The target was a ricin B lectin domain-containing protein from Blattodea. Its site was a largely hydrophobic patch of strands, bordered by the N-terminus and an acidic C-terminal tail.

Target sequence: MTFYIQSVHSGKYLDVKDNNENPGAEVIIYDFHGGKNQQWKYKDGMIISKLNGLALDIQGGSENGKIILWDKHGGDNQKWHFDEDFTIRSGLGFVLDVEKSATDNNSGLLAFSKHGKDNQKFRIVPADD

Starting nanobody: ELQLVESGGGLVQAGGSLTVSCAASGFTFEDYAMGWSRQAPGKERELVAYIIFVSYKRYEDTVKGRFTISRDNAKNTLYLQMNSLKPEDTAMYYCARGKGRGLEVDYWGQGTQVTVSG

This is the structural model for those sequences.
Amino acid sequence: MTFYIQSVHSGKYLDVKDNNENPGAEVIIYDFHGGKNQQWKYKDGMIISKLNGLALDIQGGSENGKIILWDKHGGDNQKWHFDEDFTIRSGLGFVLDVEKSATDNNSGLLAFSKHGKDNQKFRIVPADD
Amino acid sequence: ELQLVESGGGLVQAGGSLTVSCAASGFTFEDYAMGWSRQAPGKERELVAYIIFVSYKRYEDTVKGRFTISRDNAKNTLYLQMNSLKPEDTAMYYCARGKGRGLEVDYWGQGTQVTVSG
């Protein structure tokens, strides 16, 4: 199933910045447009970009690590769980976090300890066929 | 042939528990959001719970904490565990397949009756 990931805080969507197809591509929030760089699949516990087939990844595998796309390897920094509190929690225990509670387009994401504010909450939105 | 077949309904006393099941066939089950809706006599059909993947779950407020939705993608089966049942939970329970950004239901099962007495 193809889906979008929407920030509860801003209403904006996880987006691969500049349609960058390469490993290390930044993940940001951006206004909805439905392009492949906003489309994701969930397979083997990994969140995979429809743009380039790369996995959502915590750079450096640590708290405050930048959220990027990287070659699939299935490590804990590429495993994600959708919790009932709307957090998206990595295999490392950190959650997706919109940096500085930003609402602007092109704002980045990082991995952070859970605190329960809306910049750590996301909706899964199924894509149209 | 696409089919959703509910089972497990019945008569239960208030405070009791019941599990309803939905056997799905004719489509790639794991690719769809799945849900339960219910319709009480004289009322509109209302969403009770839905599930995306095995872990993204949403519940209507009046059932939260009492009902648990789950799915077994290997068995193509959707479940609703209902605990602490109340007479207000009496309804026909429908398995639903959701589609698109609005989670519109594009296919319904025939339903299974749950009746809570007392």
């Amino acid at each position: 199933m193809t889906f979008y990931i929407q920030s509860v805080h801003s209403g904006k969507y996880l987006d691969v910045k500049d349609n960058n197809e390469n490993p290390g591509a930044e993940v940001i929030i951006y206004d909805f447009h439905g392009g492949k760089n906003q489309q994701w699949k969930y397979k083997d516990g990994m969140i995979i970009s429809k743009l380039n087939g790369l996995a959502l990844d915590i750079q450096g595998g640590s708290e405050n690590g930048k959220i990027i796309l990287w070659d699939k390897h299935g490590g804990d920094n590429q495993k994600w769980h959708f919790d009932e509190d709307f957090t998206i929690r990595s295999g490392l225990g950190f959650v997706l976090d919109v940096e500085k509670s930003a609402t602007d387009n092109n704002s980045g994401l990082l991995a952070f300890s859970k605190h329960g504010k809306d910049n750590q909450k996301f909706r899964i939105v199924p894509a149209d066929d | 042939e696409l089919q959703l077949v509910e089972s497990g309904g019945g008569l239960v006393q208030a405070g009791g528990s019941l599990t309803v099941s939905c056997a799905a066939s004719g489509f790639t089950f794991e690719d769809y959001a799945m849900g339960w809706s219910r319709q009480a006599p004289g009322k509109e059909r209302e969403l009770v719970a839905y599930i995306i993947f095995v872990s993204y779950k949403r519940y209507e407020d009046t059932v939260k904490g009492r009902f648990t939705i789950s799915r077994d993608n290997a068995k193509n089966t959707l479940y609703l565990q209902m605990n602490s049942l109340k007479p207000e939970d009496t309804a026909m329970y429908y398995c639903a397949r959701g589609k698109g950004r609005g989670l519109e239901v594009d296919y319904w099962g025939q339903g299974t009756q749950v009746t809570v007495s007392g």

None of these binders was made or assayed, so all structures and binding effects are predictions. Numbering is sequential along each chain and follows no antibody scheme.

In the starting design, the first lead, CDR2 residues Ile52, Phe53, Tyr56 and Arg58 covered the patch around target Phe82 and Ile124. In CDR3, Arg101 lay against target Tyr4, Phe32 and Val125, Leu103 met target Pro126, and Lys99 reached the tail.

With the first swap, p.Asp31Leu, the binder was predicted to bind the target less avidly. This CDR1 aspartate had only grazed target Met1, and the variant could not be placed reliably. Leucine may have been ill suited to a rim position where a polar group could stay hydrated.

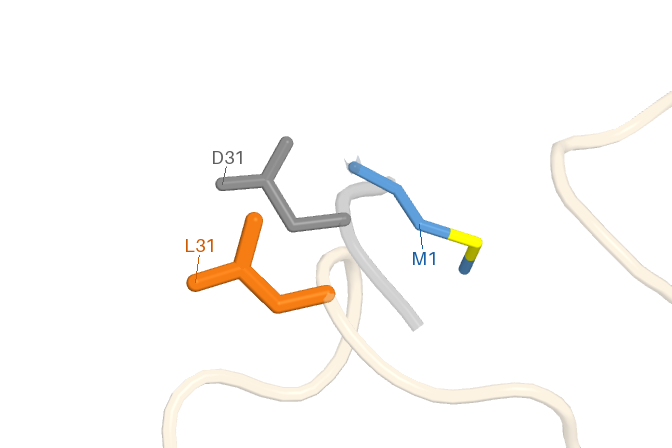
The p.Asp31Leu swap beside target Met1, with the old side chain gray, the new one orange and the target blue. Here and below, any dashes link polar atoms that lie close in one sampled model; only those that persist from model to model count as bonds in the text.

The modelled grip of the p.Phe53Tyr/p.Lys99Tyr variant loosened sharply. Phe53 had nestled among target Met1, Phe3, Tyr42, Phe82 and Ile124, while Lys99 had formed a salt bridge with target Asp129. No dependable binding mode emerged. Burying a hydroxyl, losing the charge pair, or both could have been responsible.

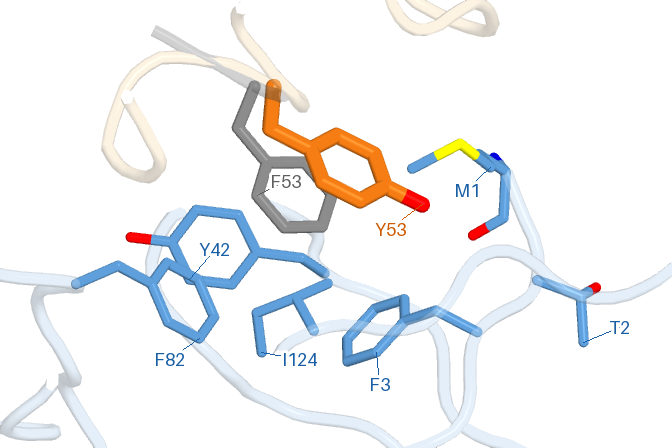
The p.Phe53Tyr swap, laid onto the earlier pose, among target Met1, Phe3, Tyr42, Phe82 and Ile124.

The p.Tyr59Leu/p.Gly100Ala change hurt predicted binding. Tyr59 in CDR2 had made no lasting contact, and Gly100 in CDR3 had skimmed target Pro126, Ala127 and Asp128. The variant's placement was uncertain. An added methyl may have crowded the tail, or the lost ring may have supported the binder's own fold.

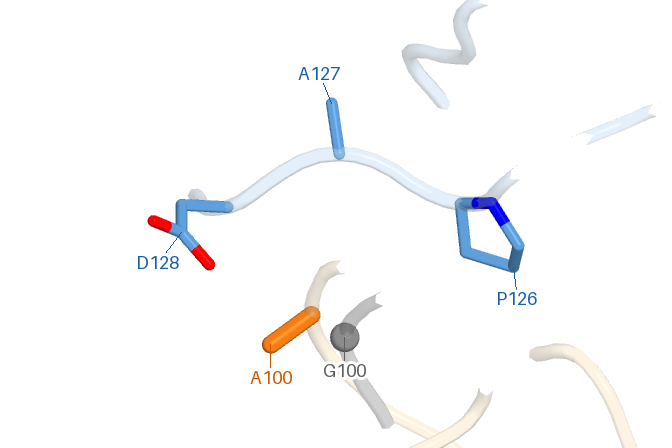
The p.Gly100Ala swap near target Pro126, Ala127 and Asp128.

With p.Phe53Asn/p.Tyr56Phe in place, the target was expected to be engaged far worse than by the current lead. Tyr56 had rested on target Phe82, Phe86 and Ile124, and phenylalanine kept its ring. Putting a small polar amide into Phe53's oily pocket seemed the harsher swap, but neither was isolated, and no convincing complex formed.

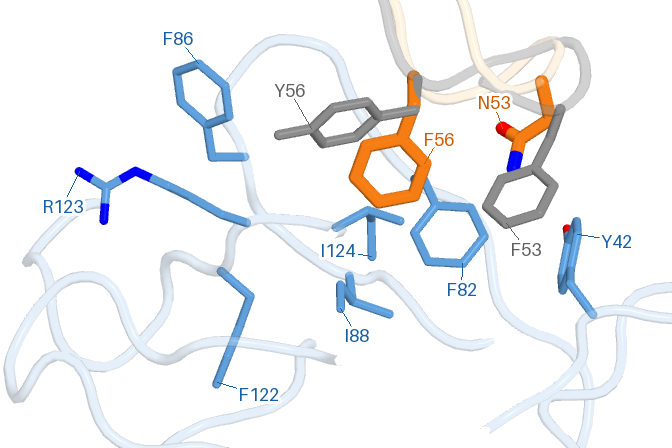
The p.Phe53Asn/p.Tyr56Phe swaps, overlaid on the earlier pose, with target Tyr42, Phe82, Phe86 and Ile124.

Against the current lead, p.Arg58Tyr/p.Gly100Thr was predicted to leave a much poorer binder. Arg58 had leaned on target Phe86, and the new contacts could not be established. Branched threonine may have fitted badly where glycine ran beside the tail, although losing the arginine could also have mattered.

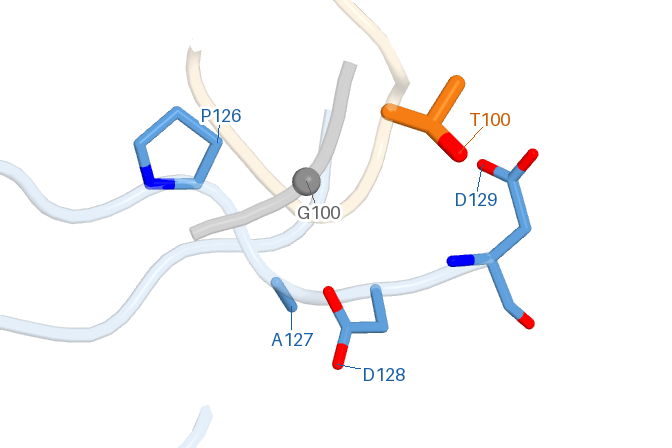
The p.Gly100Thr swap, superposed on the earlier pose, along target Pro126 to Asp129.

With p.Gly98Pro/p.Glu104Lys, the binder was computed to bind more avidly, and this variant became the current lead. Neither CDR3 position touched the target steadily before or after, and Arg101 lost its backbone hydrogen bond with target Pro126, so the contacts did not explain the gain. Proline may have stiffened the loop, or lysine may have suited the tail's negative charge from a distance.

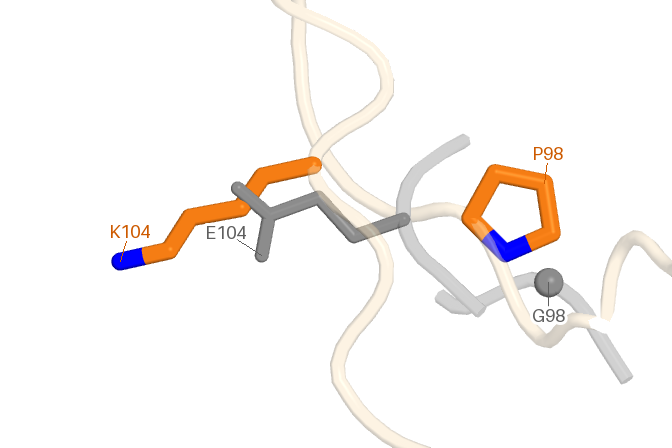
The p.Gly98Pro/p.Glu104Lys swaps, with no target residue near enough to draw.

The predicted grip of the p.Tyr56Met variant loosened. In the current lead, Tyr56 lay against target Arg123 and Ile124 and hydrogen-bonded to the latter's backbone. Methionine touched target Phe82 and Ile124 without that bond, and binder Phe53 lost contact with Ile124. A flexible chain perhaps held this corner less firmly.

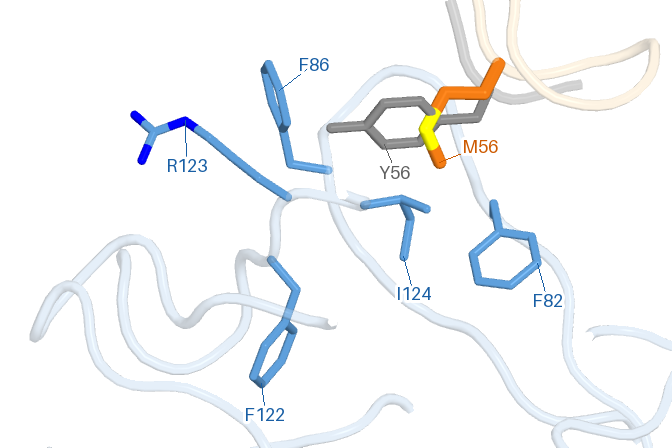
The p.Tyr56Met swap with target Phe82, Arg123 and Ile124.

The p.Tyr32Ser/p.Phe53Trp change was about neutral for modelled binding and was not kept. Serine brushed target Met1 as tyrosine had, and tryptophan met the same target residues as Phe53. The pocket apparently accepted a larger, mostly nonpolar ring.

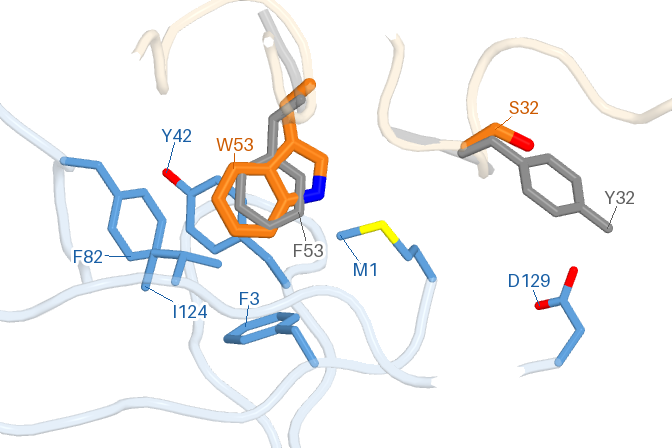
The p.Tyr32Ser/p.Phe53Trp swaps with target Met1, Phe3, Tyr42, Phe82 and Ile124.

With p.Tyr56Phe/p.Gly102Asn in place, predicted engagement roughly matched that of the current lead, which stayed. Phe56 gave up the hydrogen bond but kept target Arg123 and Ile124 and added Phe86, while position 102 still made no steady contact. Elsewhere, Phe53 lost target Ile124, Lys57 reached target Glu84, and Arg101 regained its backbone bond with target Pro126. Gains and losses may have cancelled.

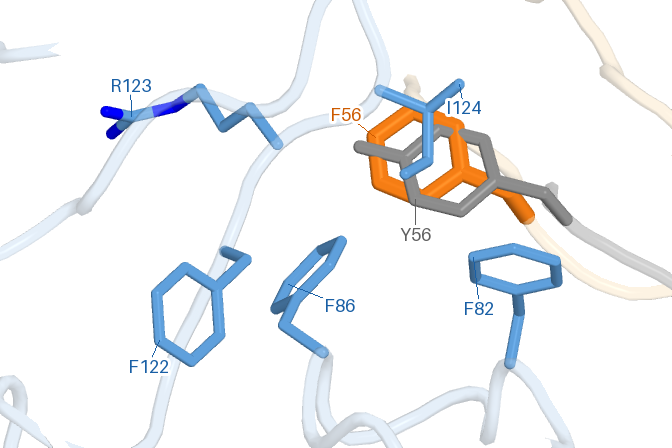
The p.Tyr56Phe swap beside target Phe86, Arg123 and Ile124.

In the next step, p.Gly100His was predicted to give a poorer binder than the current lead. Histidine contacted and hydrogen-bonded to target Asp128, but glycine's backbone bond with target Pro126 disappeared. The new side-chain contact seemingly did not make up for the close backbone approach that glycine allowed.

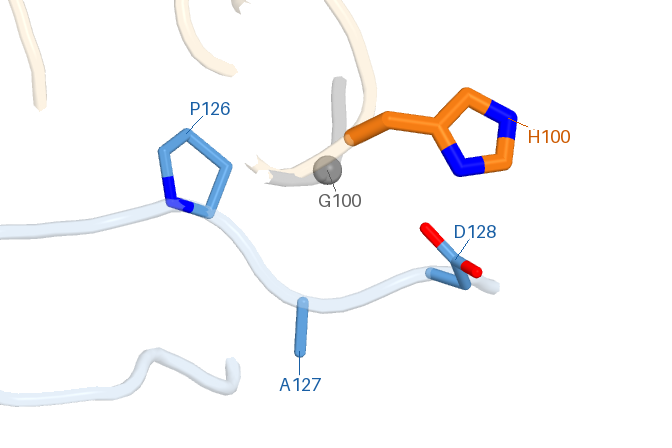
The p.Gly100His swap with target Pro126, Ala127 and Asp128.

With p.Tyr56Phe/p.Arg101Ser, the binder was expected to bind far less avidly. It found no reliable position on the target. Because Phe56 had been tolerated alongside Asn102, suspicion fell on Ser101, probably too short to span target Tyr4, Phe32 and Val125 as arginine's long chain and flat guanidinium had.

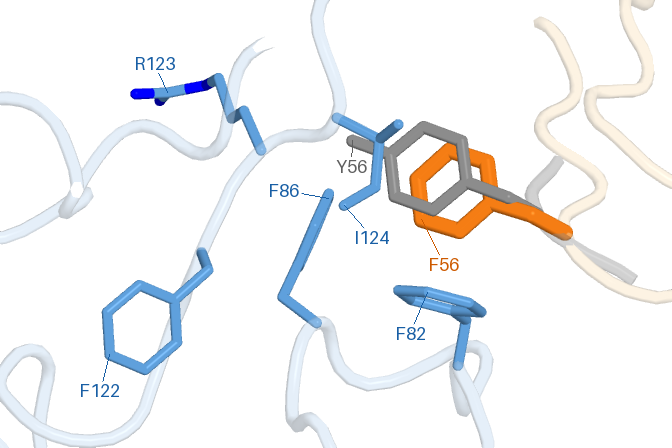
The p.Tyr56Phe swap near target Phe82, Phe86, Arg123 and Ile124.

The computed grip of the p.Val54Pro/p.Lys57Ala variant tightened, making it the current lead. Val54 had made no steady contact, Lys57 had only brushed target Phe86, and neither replacement engaged the target. Binder Asp31 gained a hydrogen bond to the backbone of target Met1, Phe53 lost contact with Met1, and Arg58 no longer sat near the like charge of target Arg123. A reshaped CDR2 with less repulsion was a plausible cause.

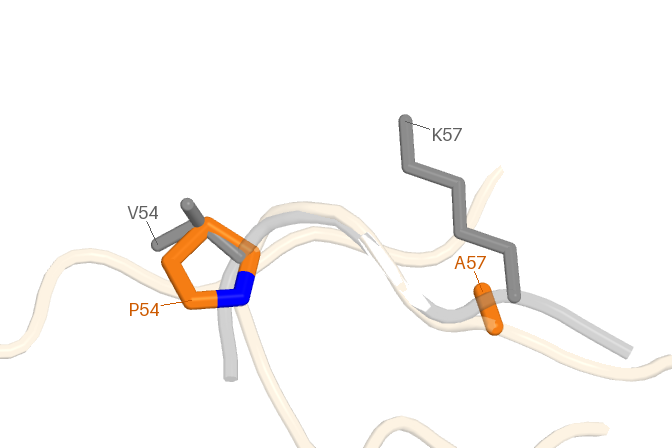
The p.Val54Pro/p.Lys57Ala swaps, with no target residue within drawing range.

The p.Arg58Tyr/p.Gly100Tyr change badly hurt predicted binding. Position 58 shifted from target Phe86 to Arg123, and Tyr100 met target Phe32 in place of glycine's backbone bonds to Pro126 and Asp128. Binder Tyr50 picked up contacts, but Tyr56 left target Phe82 and Leu103 left Pro126. The added rings seemed to force a less favorable fit.

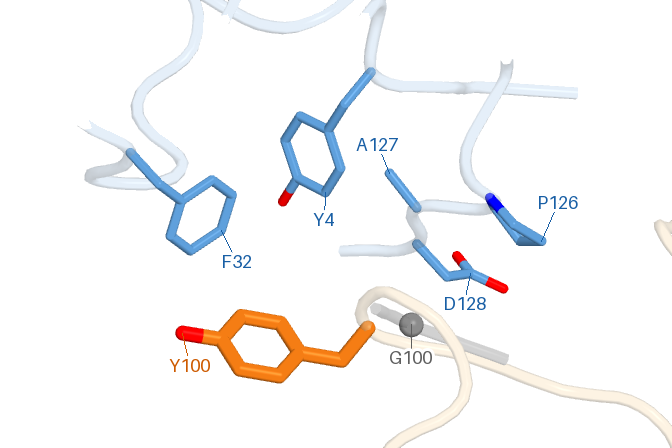
The p.Gly100Tyr swap with target Tyr4, Phe32, Pro126 and Asp128.

With p.Ser55Ala/p.Lys104Glu in place, the target was modelled as engaged about as well as by the current lead, which was retained. Ser55 had grazed target Phe82, whereas alanine rested on Tyr42. Binder Arg58 and Arg101 gained hydrogen bonds to target Asp83 and Tyr13, while Asp31 and Gly100 lost theirs to Met1 and Pro126. Position 104 remained out of steady contact, and the tolerated reversal hinted that its lysine was dispensable.

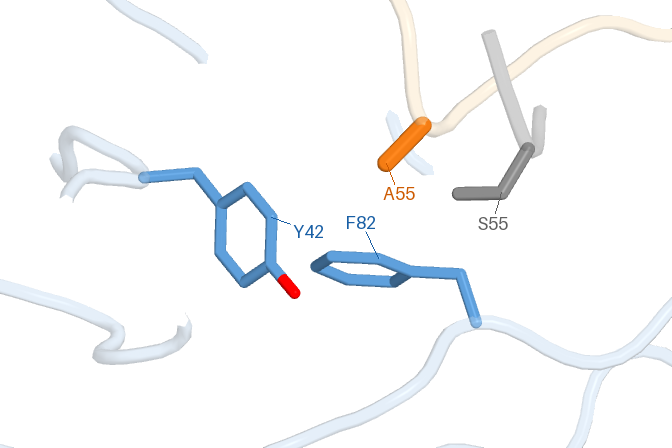
The p.Ser55Ala swap beside target Tyr42 and Phe82.

Against the current lead, p.Tyr32Phe/p.Ile52Tyr was predicted to leave a far poorer binder. No trustworthy arrangement emerged. Tyr32 had only skimmed target Met1, whereas Ile52 had begun among Met1, Ile124 and Pro126, so crowding by Tyr52 was the likelier, though unproven, cause.

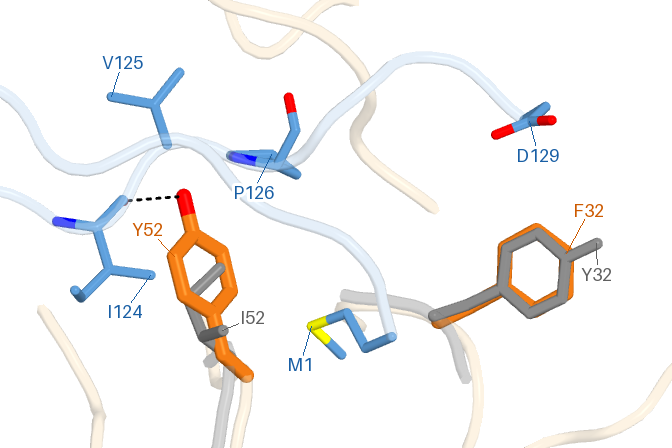
The p.Tyr32Phe/p.Ile52Tyr swaps with target Met1, Ile124, Val125 and Pro126.

With p.Phe53Asn/p.Tyr56Trp, the binder was computed to bind much less avidly. Both original rings had touched target Phe82 and Ile124, and the variant could not be positioned with confidence. Another steep loss involving Asn53 suggested that the pocket disfavored a polar amide, though tryptophan's bulk may have contributed.

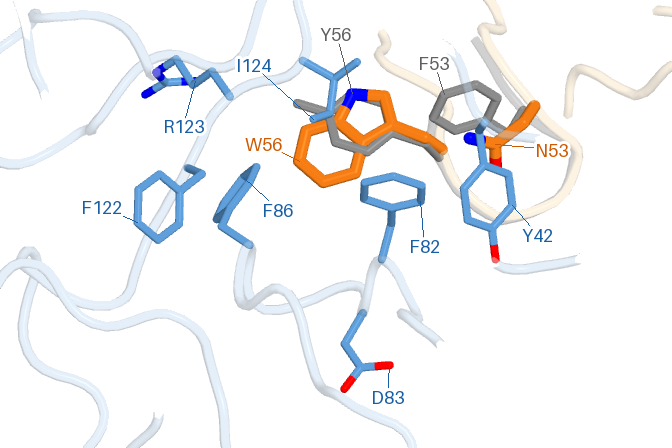
The p.Phe53Asn/p.Tyr56Trp swaps among target Tyr42, Phe82, Phe86 and Ile124.

The modelled grip of the p.Tyr56Leu variant neither tightened nor loosened appreciably, and the current lead stood. Leucine kept target Phe82 and Ile124 without the hydrogen bond. Among other shifts, Phe53 exchanged target Ile124 for Met1, and Ile52 lost target Pro126. Hydrophobic shape thus appeared to matter more than the hydroxyl, although methionine had fallen short in an earlier lead.

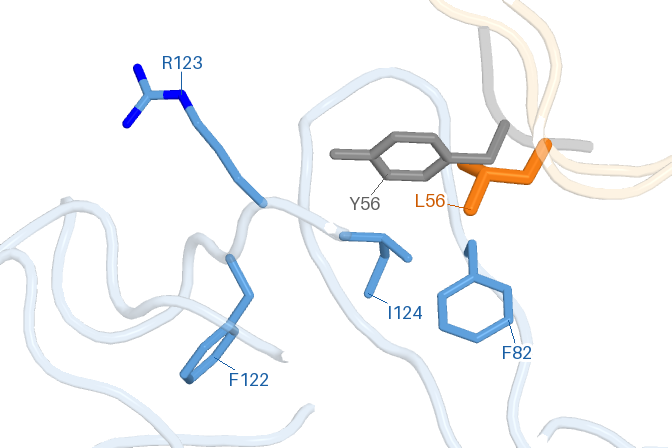
The p.Tyr56Leu swap with target Phe82, Arg123 and Ile124.

The p.Phe53Leu change helped predicted binding and was kept. Leucine retained target Phe3, Tyr42 and Phe82 and traded Ile124 for Met1. Binder Arg101 gained contact with target Tyr4 and a hydrogen bond to Tyr13, while Ala33 lost its contact and Gly100 its backbone bond with target Pro126. The smaller hydrophobic side chain may have let the loops settle better.

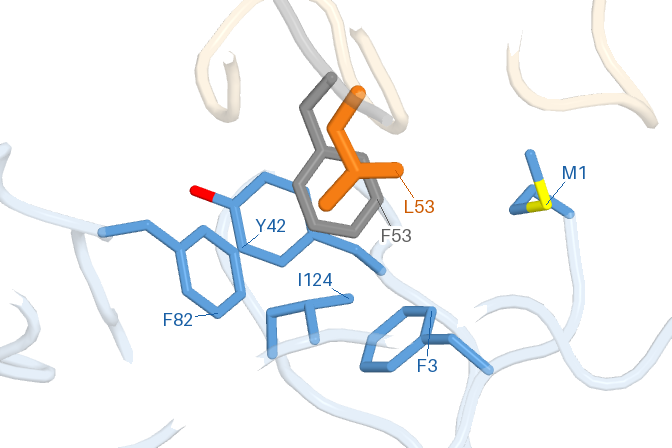
The p.Phe53Leu swap among target Met1, Phe3, Tyr42, Phe82 and Ile124.

The best design overall carried p.Phe53Leu/p.Val54Pro/p.Lys57Ala/p.Gly98Pro/p.Glu104Lys. It was predicted to bind far better than the start, with a confidently modelled interface.

Final sequence: ELQLVESGGGLVQAGGSLTVSCAASGFTFEDYAMGWSRQAPGKERELVAYIILPSYARYEDTVKGRFTISRDNAKNTLYLQMNSLKPEDTAMYYCARPKGRGLKVDYWGQGTQVTVSG

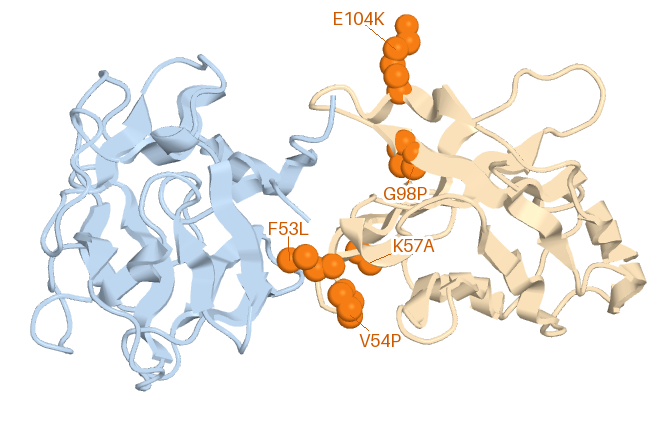
The whole final complex, with the target pale blue, the binder pale orange and side chains that differ from the start as orange spheres.

The predictions favored a hydrophobic CDR2 over the target's strands. That meant isoleucine at 52 against target Met1 and Ile124 to Pro126, a nonpolar residue at 53 (leucine fared best) against target Phe3, Tyr42 and Phe82, and tyrosine, phenylalanine or leucine at 56 beside target Ile124, with Arg58 on target Phe86. In CDR3 they favored glycine at 100 for backbone bonding to the tail and a long arginine at 101 across target Tyr4, Tyr13 and Phe32, flanked by Lys99 on target Asp128 and Leu103 on Pro126. Prolines outside the contact surface featured in predicted gains, but only with partner swaps.

The predictions argued against Leu31, Met56 and His100 in the binder. Less directly, through paired swaps, they also disfavored asparagine or tyrosine at 53, tyrosine at 52 or 58, serine at 101, and every other replacement tried for Gly100.